# An antibody Fv against a DUF6150 family protein

The target was a DUF6150 family protein from Alteromonadaceae, and the sequence used may represent one domain of it.

Target sequence: MRVFQTFNQGEAHYIAYITQDVSQADLCVYITKNQGLAYGENRWFITNNKTQTDKTLFFGSRGSAQLVVCFVNSPALAGWQRNHPLQGKLCRF

Starting Fv: VH: EVQLLESGGGLVQPGGSLRLSCAASGFTDSDDPMMWVRQAPGKGLEWVSSIIPIINSIFYADTVKGRFTISRDNSKNTLYLQMNSLRAEDTAVYYCARDEIDEYTIEVYWGQGTLVTVSS VL: QSALTQPASVSGSPGQSITISCTGTSSDVRDLLGVSWYQQHPGKAPKLMIYDVSKRPSGVSNRFSGSKSGNTASLTISGLQAEDEADYYCSSSLTLQSAVFGTGTKVTVL

Here is the predicted structure of the unmutated complex.
């Protein structure tokens, strides 16, 4: 999934809370610097160039977040940790 | 040539404050994670704090939460660690490090370290 | 409370092979999926020797190799040389937000 990180909550498709605790995460995400490897919901390419992104995210407070994410350092650790309303719908078009 | 250079260490009494600086040069990308790692005399490495610009996020070890503040000034290419309410157990060499491990680059850069001594 | 346990010291003679172990404190083998190894000479900053369990950065001798079995990662130094005398740390970072270092191993070349 190609992600534009916004600092304007009003333009975001999703609001996410970043946790350091894998056990609290809904989704574990691997950040790739290779846009060609950013397929599916678990591998993100994050950019400040909005014109080539699938989704716009705001990283905010837990109380406003629709999704709790933990960023992991290996693709093997990436994945949904529990059933979630956004599972299968996160990068739809 | 890429370099990290820490400064601002010294002798301070318990309860005192210091601000450490890490001057970065030769880097072209400001999105890579940076961190402070400390090493007490004769002891191992201990992670202190990270700043991760690509997700605009900052994290602290539990041992320093509420006392230490990581920050950076992009205009000066400098990472800071503000250390307040210092304790004897904070005595260590403080390293800054830059993690550039990804699909394209396989480097972790370290500064030479700056010594902080907290003693009466 | 360190999450990664290493032997305090390992020694060998020049030309021999030595192995340094790094063991997680739990049975969760995911603790070791991204293990790195650092070499630190006295008074110097750490140097990355191995990343992602077994991969060597450019400029690191092929005498250094890494492996994993179960909840234990290993660094092997073959053809041991005097300059290999240093402290060695494993590191596991399950997340980008923090790092966990091993207890450290002093390597002595006899």
């Amino acid at each position: 999934m190609r992600v534009f990180q916004t600092f304007n909550q009003g333009e975001a498709h999703y609001i996410a809370y970043i946790t350091q605790d894998v056990s609290q995460a809904d989704l574990c995400v691997y950040i790739t610097k290779n846009q060609g490897l950013a397929y599916g919901e678990n591998r993100w390419f994050i950019t400040n160039n909005k014109t080539q992104t699938d989704k716009t995210l705001f990283f905010g407070s837990r109380g406003s977040a629709q999704l709790v994410v933990c960023f992991v350092n290996s693709p093997a650790l990436a994945g949904w940790q529990r059933n979630h309303p956004l599972q299968g719908k996160l990068c739809r078009f | 040539e890429v370099q990290l250079l820490e400064s601002g260490g010294g002798l301070v009494q318990p309860g005192g404050s210091l601000r450490l600086s890490c001057a970065a040069s030769g880097f072209t990308d400001s999105d890579d994670p940076m961190m402070w790692v400390r090493q007490a005399p004769g002891k191992g490495l201990e992670w202190v704090s990270s700043i991760i610009p690509i997700i605009n996020s900052i994290f602290y070890a539990d041992t320093v939460k509420g006392r230490f503040t990581i920050s950076r000034d992009n205009s000066k290419n400098t990472l800071y660690l503000q250390m307040n309410s210092l304790r004897a157990e904070d005595t260590a060499v403080y390293y800054c490090a830059r993690d550039e491990i990804d699909e394209y680059t396989i480097e972790v850069y370290w500064g030479q370290g700056t010594l902080v001594t907290v003693s009466s | 409370q360190s999450a990664l346990t290493q032997p305090a010291s390992v020694s060998g003679s020049p030309g021999q092979s030595i192995t340094i172990s790094c063991t997680g404190t739990s049975s969760d083998v995911r603790d070791l999926l991204g293990v790195s190894w650092y070499q630190q000479h006295p008074g110097k900053a750490p140097k990355l020797m191995i990343y992602d369990v077994s991969k060597r950065p450019s400029g690191v001798s092929n005498r250094f190799s890494g492996s994993k079995s179960g909840n234990t990662a290993s660094l092997t130094i073959s053809g041991l040389q005097a300059e290999d005398e240093a402290d060695y740390y494993c590191s596991s970072s399950l997340t980008l937000q923090s790092a966990v270092f091993g207890t450290g191993t002093k390597v002595t070349v006899l």

Binder residues carry the prefix H: for the heavy chain or L: for the light chain, and target residues have no prefix. Numbering is sequential along each chain and follows no antibody scheme.

The site combined hydrophobic strand residues, including I18, I31, I46, F59 and F71, with the polar loop residues Q20, T32, K33 and N73 and the helix residue L77. All structures and outcomes described here were computed, and none was measured in an experiment. Each candidate was compared with the parent sequence, meaning the best design up to that point.

## 1. H:D102→V

In CDR-H3, H:D102 lay against K33 and formed a salt bridge with it. Its replacement by valine was strongly disfavored by the calculation. The candidate could not be placed on the target with confidence, so its contacts were unknown. A branched, nonpolar side chain was probably a poor substitute for aspartate in these polar surroundings.

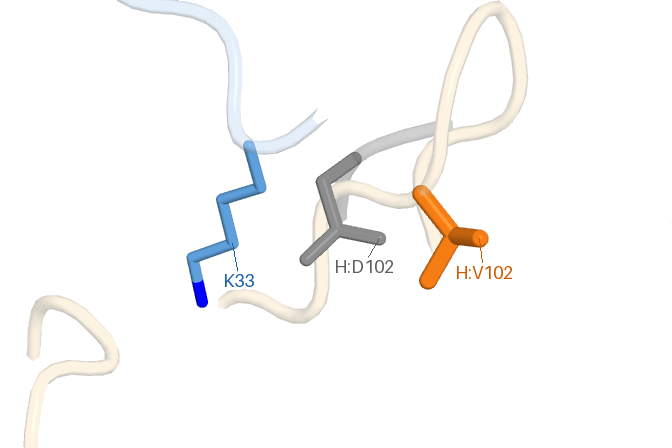
H:D102→V beside K33, with the old side chain in gray, the new one in orange and the target in blue. The close-ups each come from a single predicted structure, whose polar contacts are dashed; the text counts only contacts that most of the models share.

## 2. H:F59→N

Asparagine replaced the CDR-H2 phenylalanine that rested on Q20. The result was a predicted loss. H:N59 still touched Q20 and added a hydrogen bond to it, but H:I54 left I31 and H:E103 lost its hydrogen bond to Y30. The new polar contact apparently did not make up for the broad nonpolar ring.

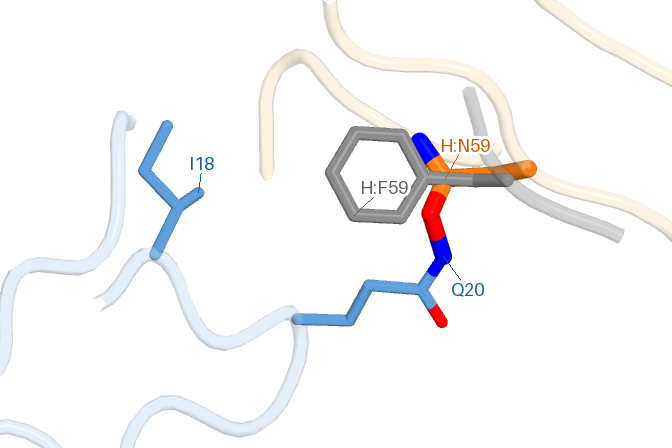
H:F59→N with target residues I18 and Q20.

## 3. L:L94→V

L:L94 in CDR-L3 touched L77 through its side chain and shared a backbone hydrogen bond with N73. Shortening it to valine made little difference to the prediction, and the parent sequence was retained. The hydrogen bond survived while the L77 contact disappeared, suggesting that this side-chain contact was dispensable.

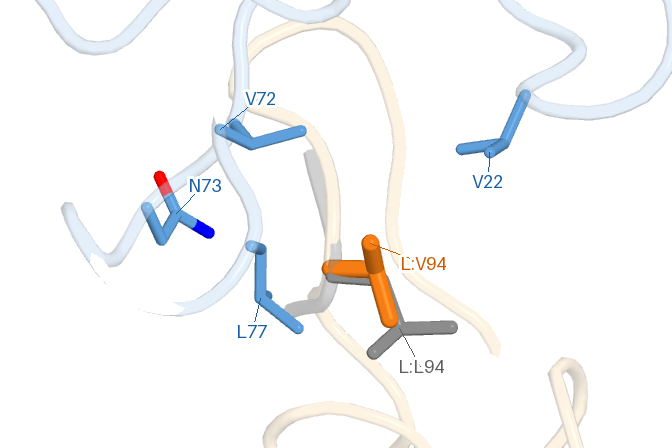
L:L94→V among V22, V72, N73 and L77.

## 4. L:L96→D

Further along CDR-L3, L:L96 paired its backbone with that of F71 and leaned against N73. Aspartate here brought a large predicted loss. No reliable arrangement of the complex emerged. One plausible cause was the cost of stripping water from a carboxylate where the two backbones met.

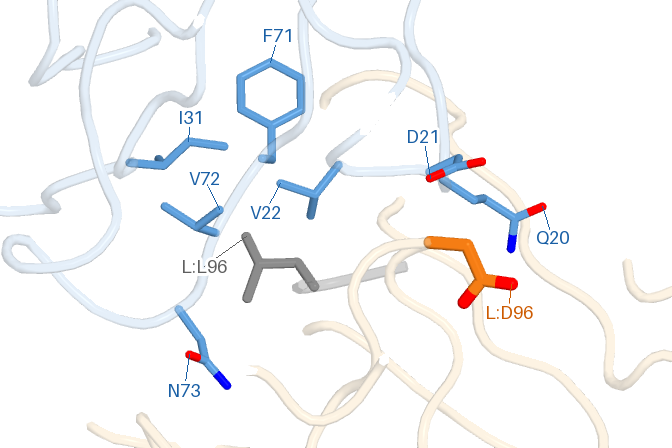
L:L96→D laid onto the earlier pose, near Q20, D21, F71 and N73.

## 5. H:F59→H

This replacement exchanged the phenyl ring against Q20 for a smaller, more polar imidazole. The calculation disfavored it heavily. The candidate's position on the target was too uncertain for contacts to be read, but the result suggested that an aromatic ring alone was insufficient.

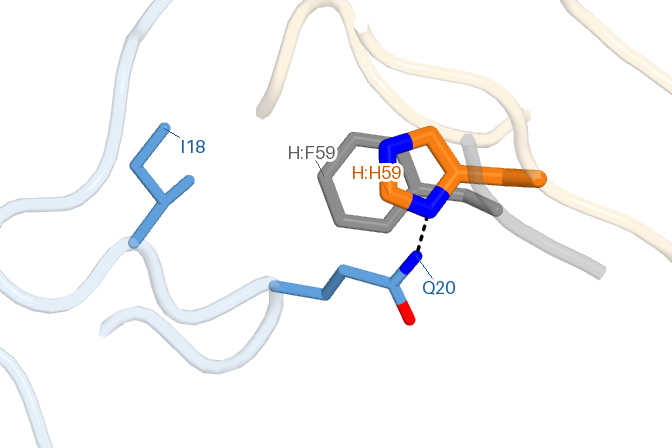
H:F59→H beside I18 and Q20.

## 6. H:F59→L

Leucine put a nonpolar side chain without a ring at the same Q20 contact. It was disfavored by the calculation. H:L59 stayed against Q20, and L:Q97 even gained a hydrogen bond to that residue, so the contacts did not explain the loss. The flat face of phenylalanine may have fitted the glutamine better.

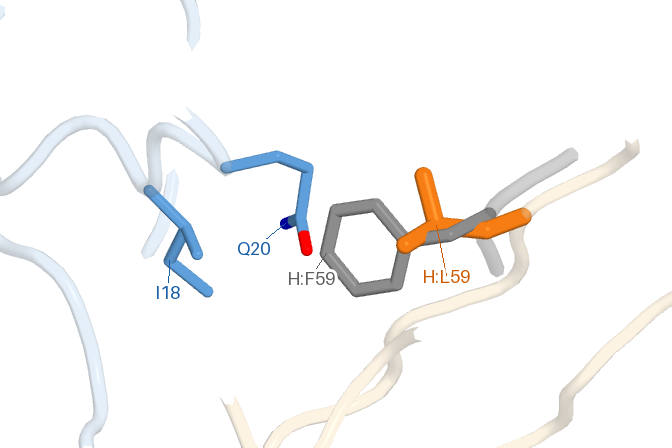
H:F59→L with I18 and Q20.

## 7. H:T105→Y

H:T105 in CDR-H3 had no persistent contact with the target. Tyrosine gave a predicted gain, and this candidate became the parent sequence.

H:Y105 made no lasting contact either, but the interface shifted. The backbone hydrogen bond to Q5 passed from H:I54 to H:I55, H:N56 also bonded to Q5, and the backbone of H:D102 bonded to Y30. Meanwhile H:I54 lost contact with I46, and H:I55 with I18. The larger residue may have acted indirectly, by changing how the heavy-chain loops sat.

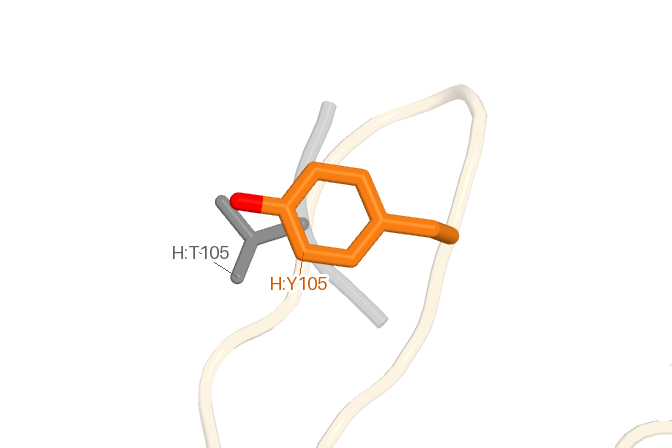
H:T105→Y with the old binder laid onto the new pose and no target residue close enough to draw.

## 8. L:L94→A

Alanine cut back to a methyl group the leucine that touched L77 and paired with the backbone of N73. The calculation favored this replacement, which was carried forward alongside H:Y105. The N73 hydrogen bond persisted without the L77 contact, and H:I54 regained I46. Since valine had been neutral, a still smaller side chain may have been needed to let the loop settle.

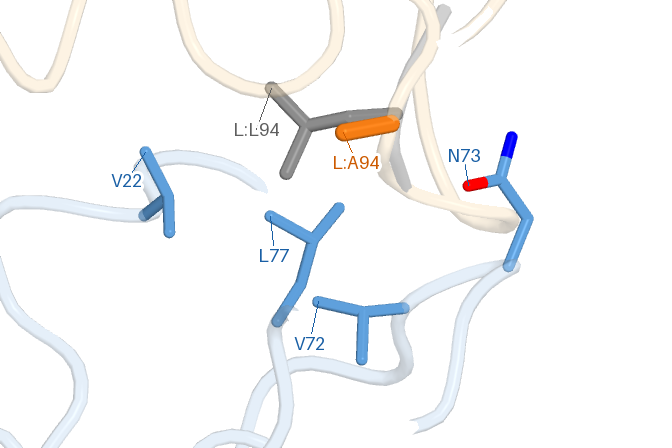
L:L94→A with V22, V72, N73 and L77.

## 9. H:F59→V

In the new parent sequence, H:F59 covered both I18 and Q20. Valine produced a predicted loss. It reached only Q20, and three other interactions vanished: H:I55 against I46, L:T95 against V22, and the backbone hydrogen bond from H:Y60 to Q20. Together with asparagine, histidine and leucine, it pointed to a need for a large, flat, nonpolar side chain.

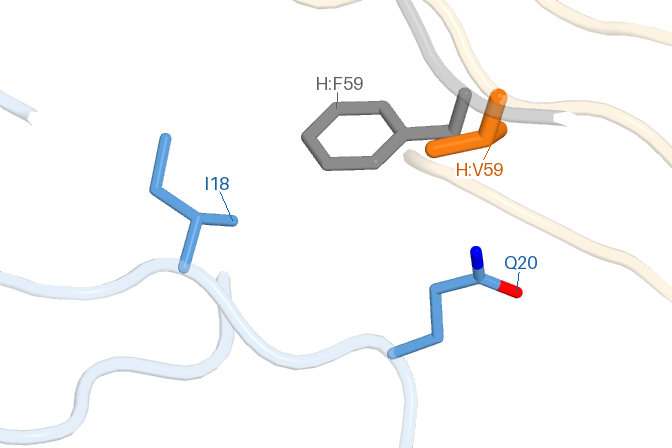
H:F59→V next to I18 and Q20.

## 10. H:D102→I

H:D102 now engaged the target through a backbone hydrogen bond to Y30. Isoleucine in its place was strongly disfavored. H:I102 held no stable contact, H:E103 lost its packing and backbone bond with Y30, and H:I55 left I46. New contacts from H:Y104 to Y30 and P75, and a salt bridge from H:D31 to K33, did not compensate. As with valine, a β-branched hydrophobic residue probably disturbed a loop shape that aspartate supported.

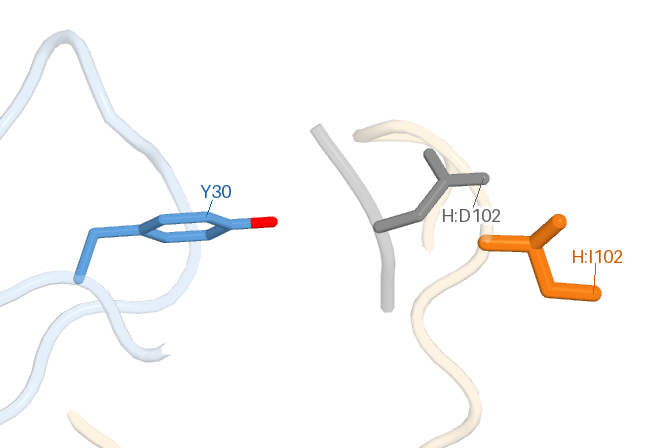
H:D102→I beside Y30.

## 11. L:T95→S

L:T95 in CDR-L3 nestled against V22 and C70, and serine removed just its methyl group. The predicted loss was large. L:S95 only grazed Q20, C70 and F71, while H:N56 lost its hydrogen bond to Q5 and H:I54 picked up K33. The methyl group had probably supplied nonpolar bulk that this patch needed.

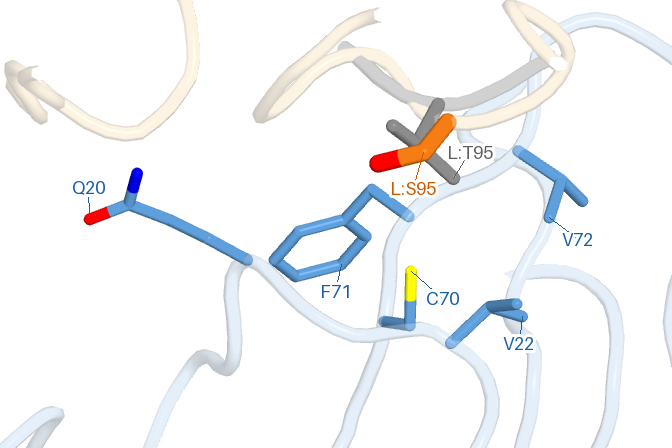
L:T95→S among Q20, V22, C70, F71 and V72.

## 12. L:L33→M

In CDR-L1, L:L33 contacted V22 and L77. Methionine was about neutral in the calculation and was not adopted. It kept both contacts and extended to V72, while L:T95 lost V22. The hydrophobic packing seemed to have been redistributed with no net benefit.

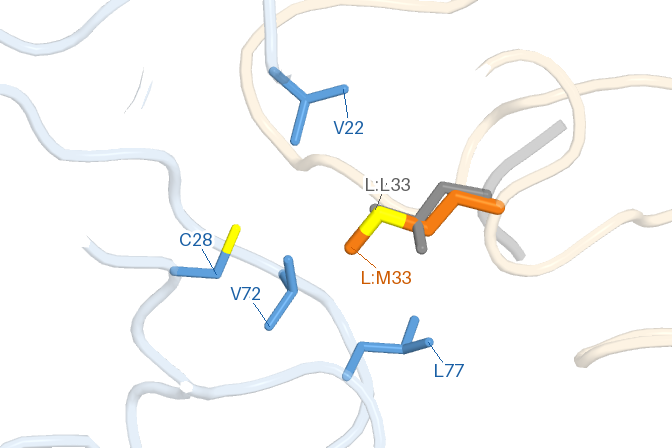
L:L33→M with V22, C28, V72 and L77.

## 13. L:Q97→K

L:Q97 in CDR-L3 fitted against I18, Q20 and C70 and hydrogen-bonded to the backbones of T19 and F71. The calculation strongly disfavored lysine. Of those contacts, only Q20 remained. H:I54 and H:I55 both left I46 and H:Y60 lost its bond to Q20, although L:T95 gained a backbone bond to N73. An amide can both donate and accept hydrogen bonds, and lysine, only a donor, presumably could not satisfy the same backbone groups.

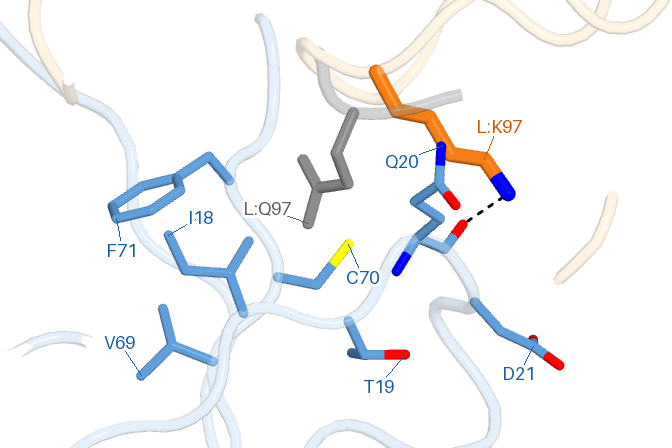
L:Q97→K with target residues including I18, T19, Q20, C70 and F71.

## 14. H:S57→A

H:S57 in CDR-H2 made only glancing contact with I18. Removing its hydroxyl left the prediction essentially unchanged, and the parent sequence stood. Alanine brushed I18 in the same way, although H:N56 lost its contacts with Q5 and F7. The hydroxyl appeared to contribute little overall.

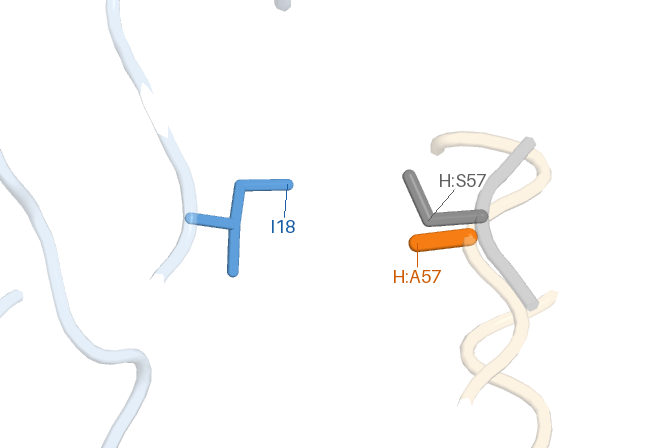
H:S57→A near I18.

## 15. H:I55→Q

H:I55 in CDR-H2 sat against target residues I46, F59 and F71, with its backbone bonded to Q5. Glutamine led to a large predicted loss. No dependable model of the complex resulted. A polar amide would probably have found few hydrogen-bond partners in that hydrophobic cluster.

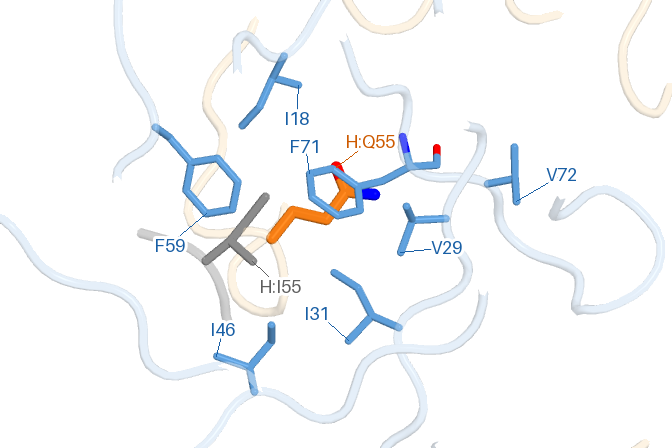
H:I55→Q laid onto the earlier pose, with target residues including I46, F59 and F71.

## 16. L:Q97→R

Arginine replaced the glutamine that bridged the T19 and F71 backbones and touched I18, Q20 and C70. This candidate was heavily disfavored. L:R97 kept only Q20, and the contacts of H:I54 with I46, H:Y60 with Q20 and L:T95 with V22 were lost. Like lysine, arginine was probably too long and too highly charged for a site suited to a neutral amide.

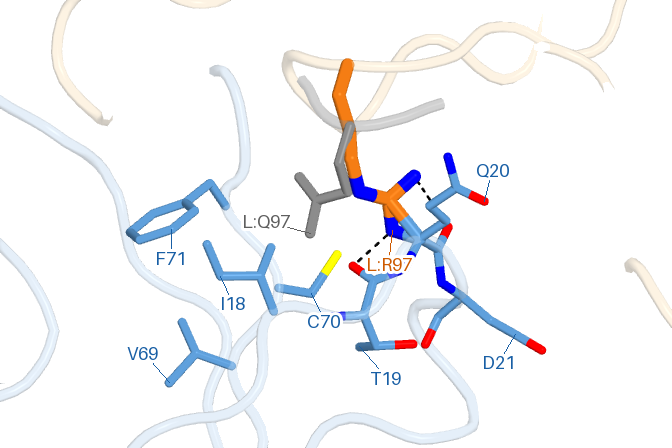
L:Q97→R near I18, T19, Q20, C70 and F71.

## 17. L:L96→D

This replacement recurred in the updated parent sequence, where L:L96 both lay against F71 and paired with its backbone. It again gave a large predicted loss, and the complex could not be modelled with confidence. The agreement between backgrounds suggested a local cause, such as lost nonpolar packing or repulsion from nearby D21.

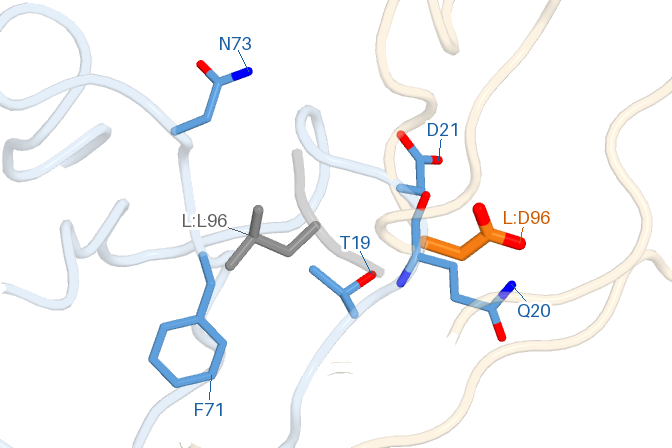
L:L96→D laid onto the earlier pose, with T19, Q20, D21, F71 and N73.

## 18. L:T95→F

Phenylalanine brought a large ring to the position where threonine met V22 and C70. The calculation showed no clear preference, so threonine stayed. L:F95 kept both contacts and added V72, while L:S98 lost its hydrogen bond to the Q20 backbone. Set beside serine, this suggested that nonpolar contact mattered more than the hydroxyl, with no net reward for extra bulk.

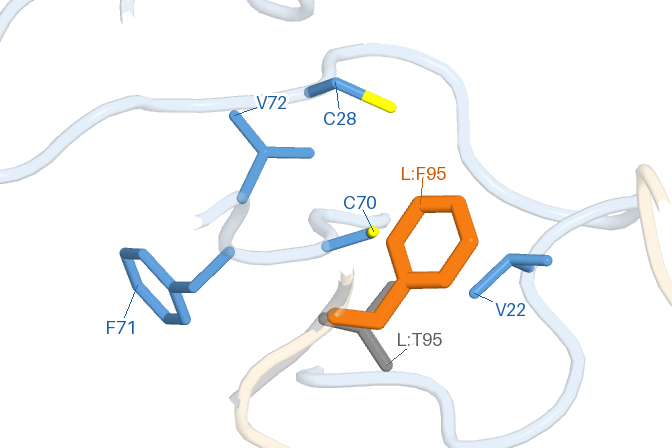
L:T95→F among V22, C28, C70, F71 and V72.

## The resulting design

The best design combined H:T105→Y and L:L94→A. The calculation strongly favored it over the starting Fv, and its interface was predicted with confidence.

Final Fv: VH: EVQLLESGGGLVQPGGSLRLSCAASGFTDSDDPMMWVRQAPGKGLEWVSSIIPIINSIFYADTVKGRFTISRDNSKNTLYLQMNSLRAEDTAVYYCARDEIDEYYIEVYWGQGTLVTVSS VL: QSALTQPASVSGSPGQSITISCTGTSSDVRDLLGVSWYQQHPGKAPKLMIYDVSKRPSGVSNRFSGSKSGNTASLTISGLQAEDEADYYCSSSATLQSAVFGTGTKVTVL

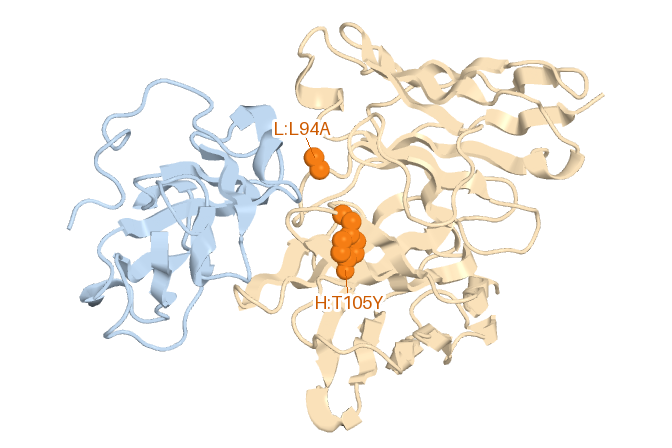
The whole final complex, with the target in pale blue, the binder in pale orange and the side chains changed by H:T105→Y and L:L94→A as orange spheres.

## What the target asked of a binder

The predictions favored a CDR-L3 that engaged the target's backbone, with L:A94 paired to N73, L:L96 paired to F71, and the neutral amide of L:Q97 bridging T19 and F71. They preferred alanine at L:94, and enough nonpolar bulk at L:95 to reach V22 and C70. Either leucine or methionine served at L:33.

In the heavy chain, they favored hydrophobic H:I55 against I46, F59 and F71, a phenyl ring at H:59 over I18 and Q20, and aspartate at H:102 near Y30. Tyrosine was preferred to threonine at H:105 despite having no steady contact of its own.

The replacements to avoid, by these predictions, were aspartate at L:96, long cations at L:97, serine at L:95, a polar amide at H:55, smaller or more polar residues at H:59, and β-branched hydrophobic residues at H:102.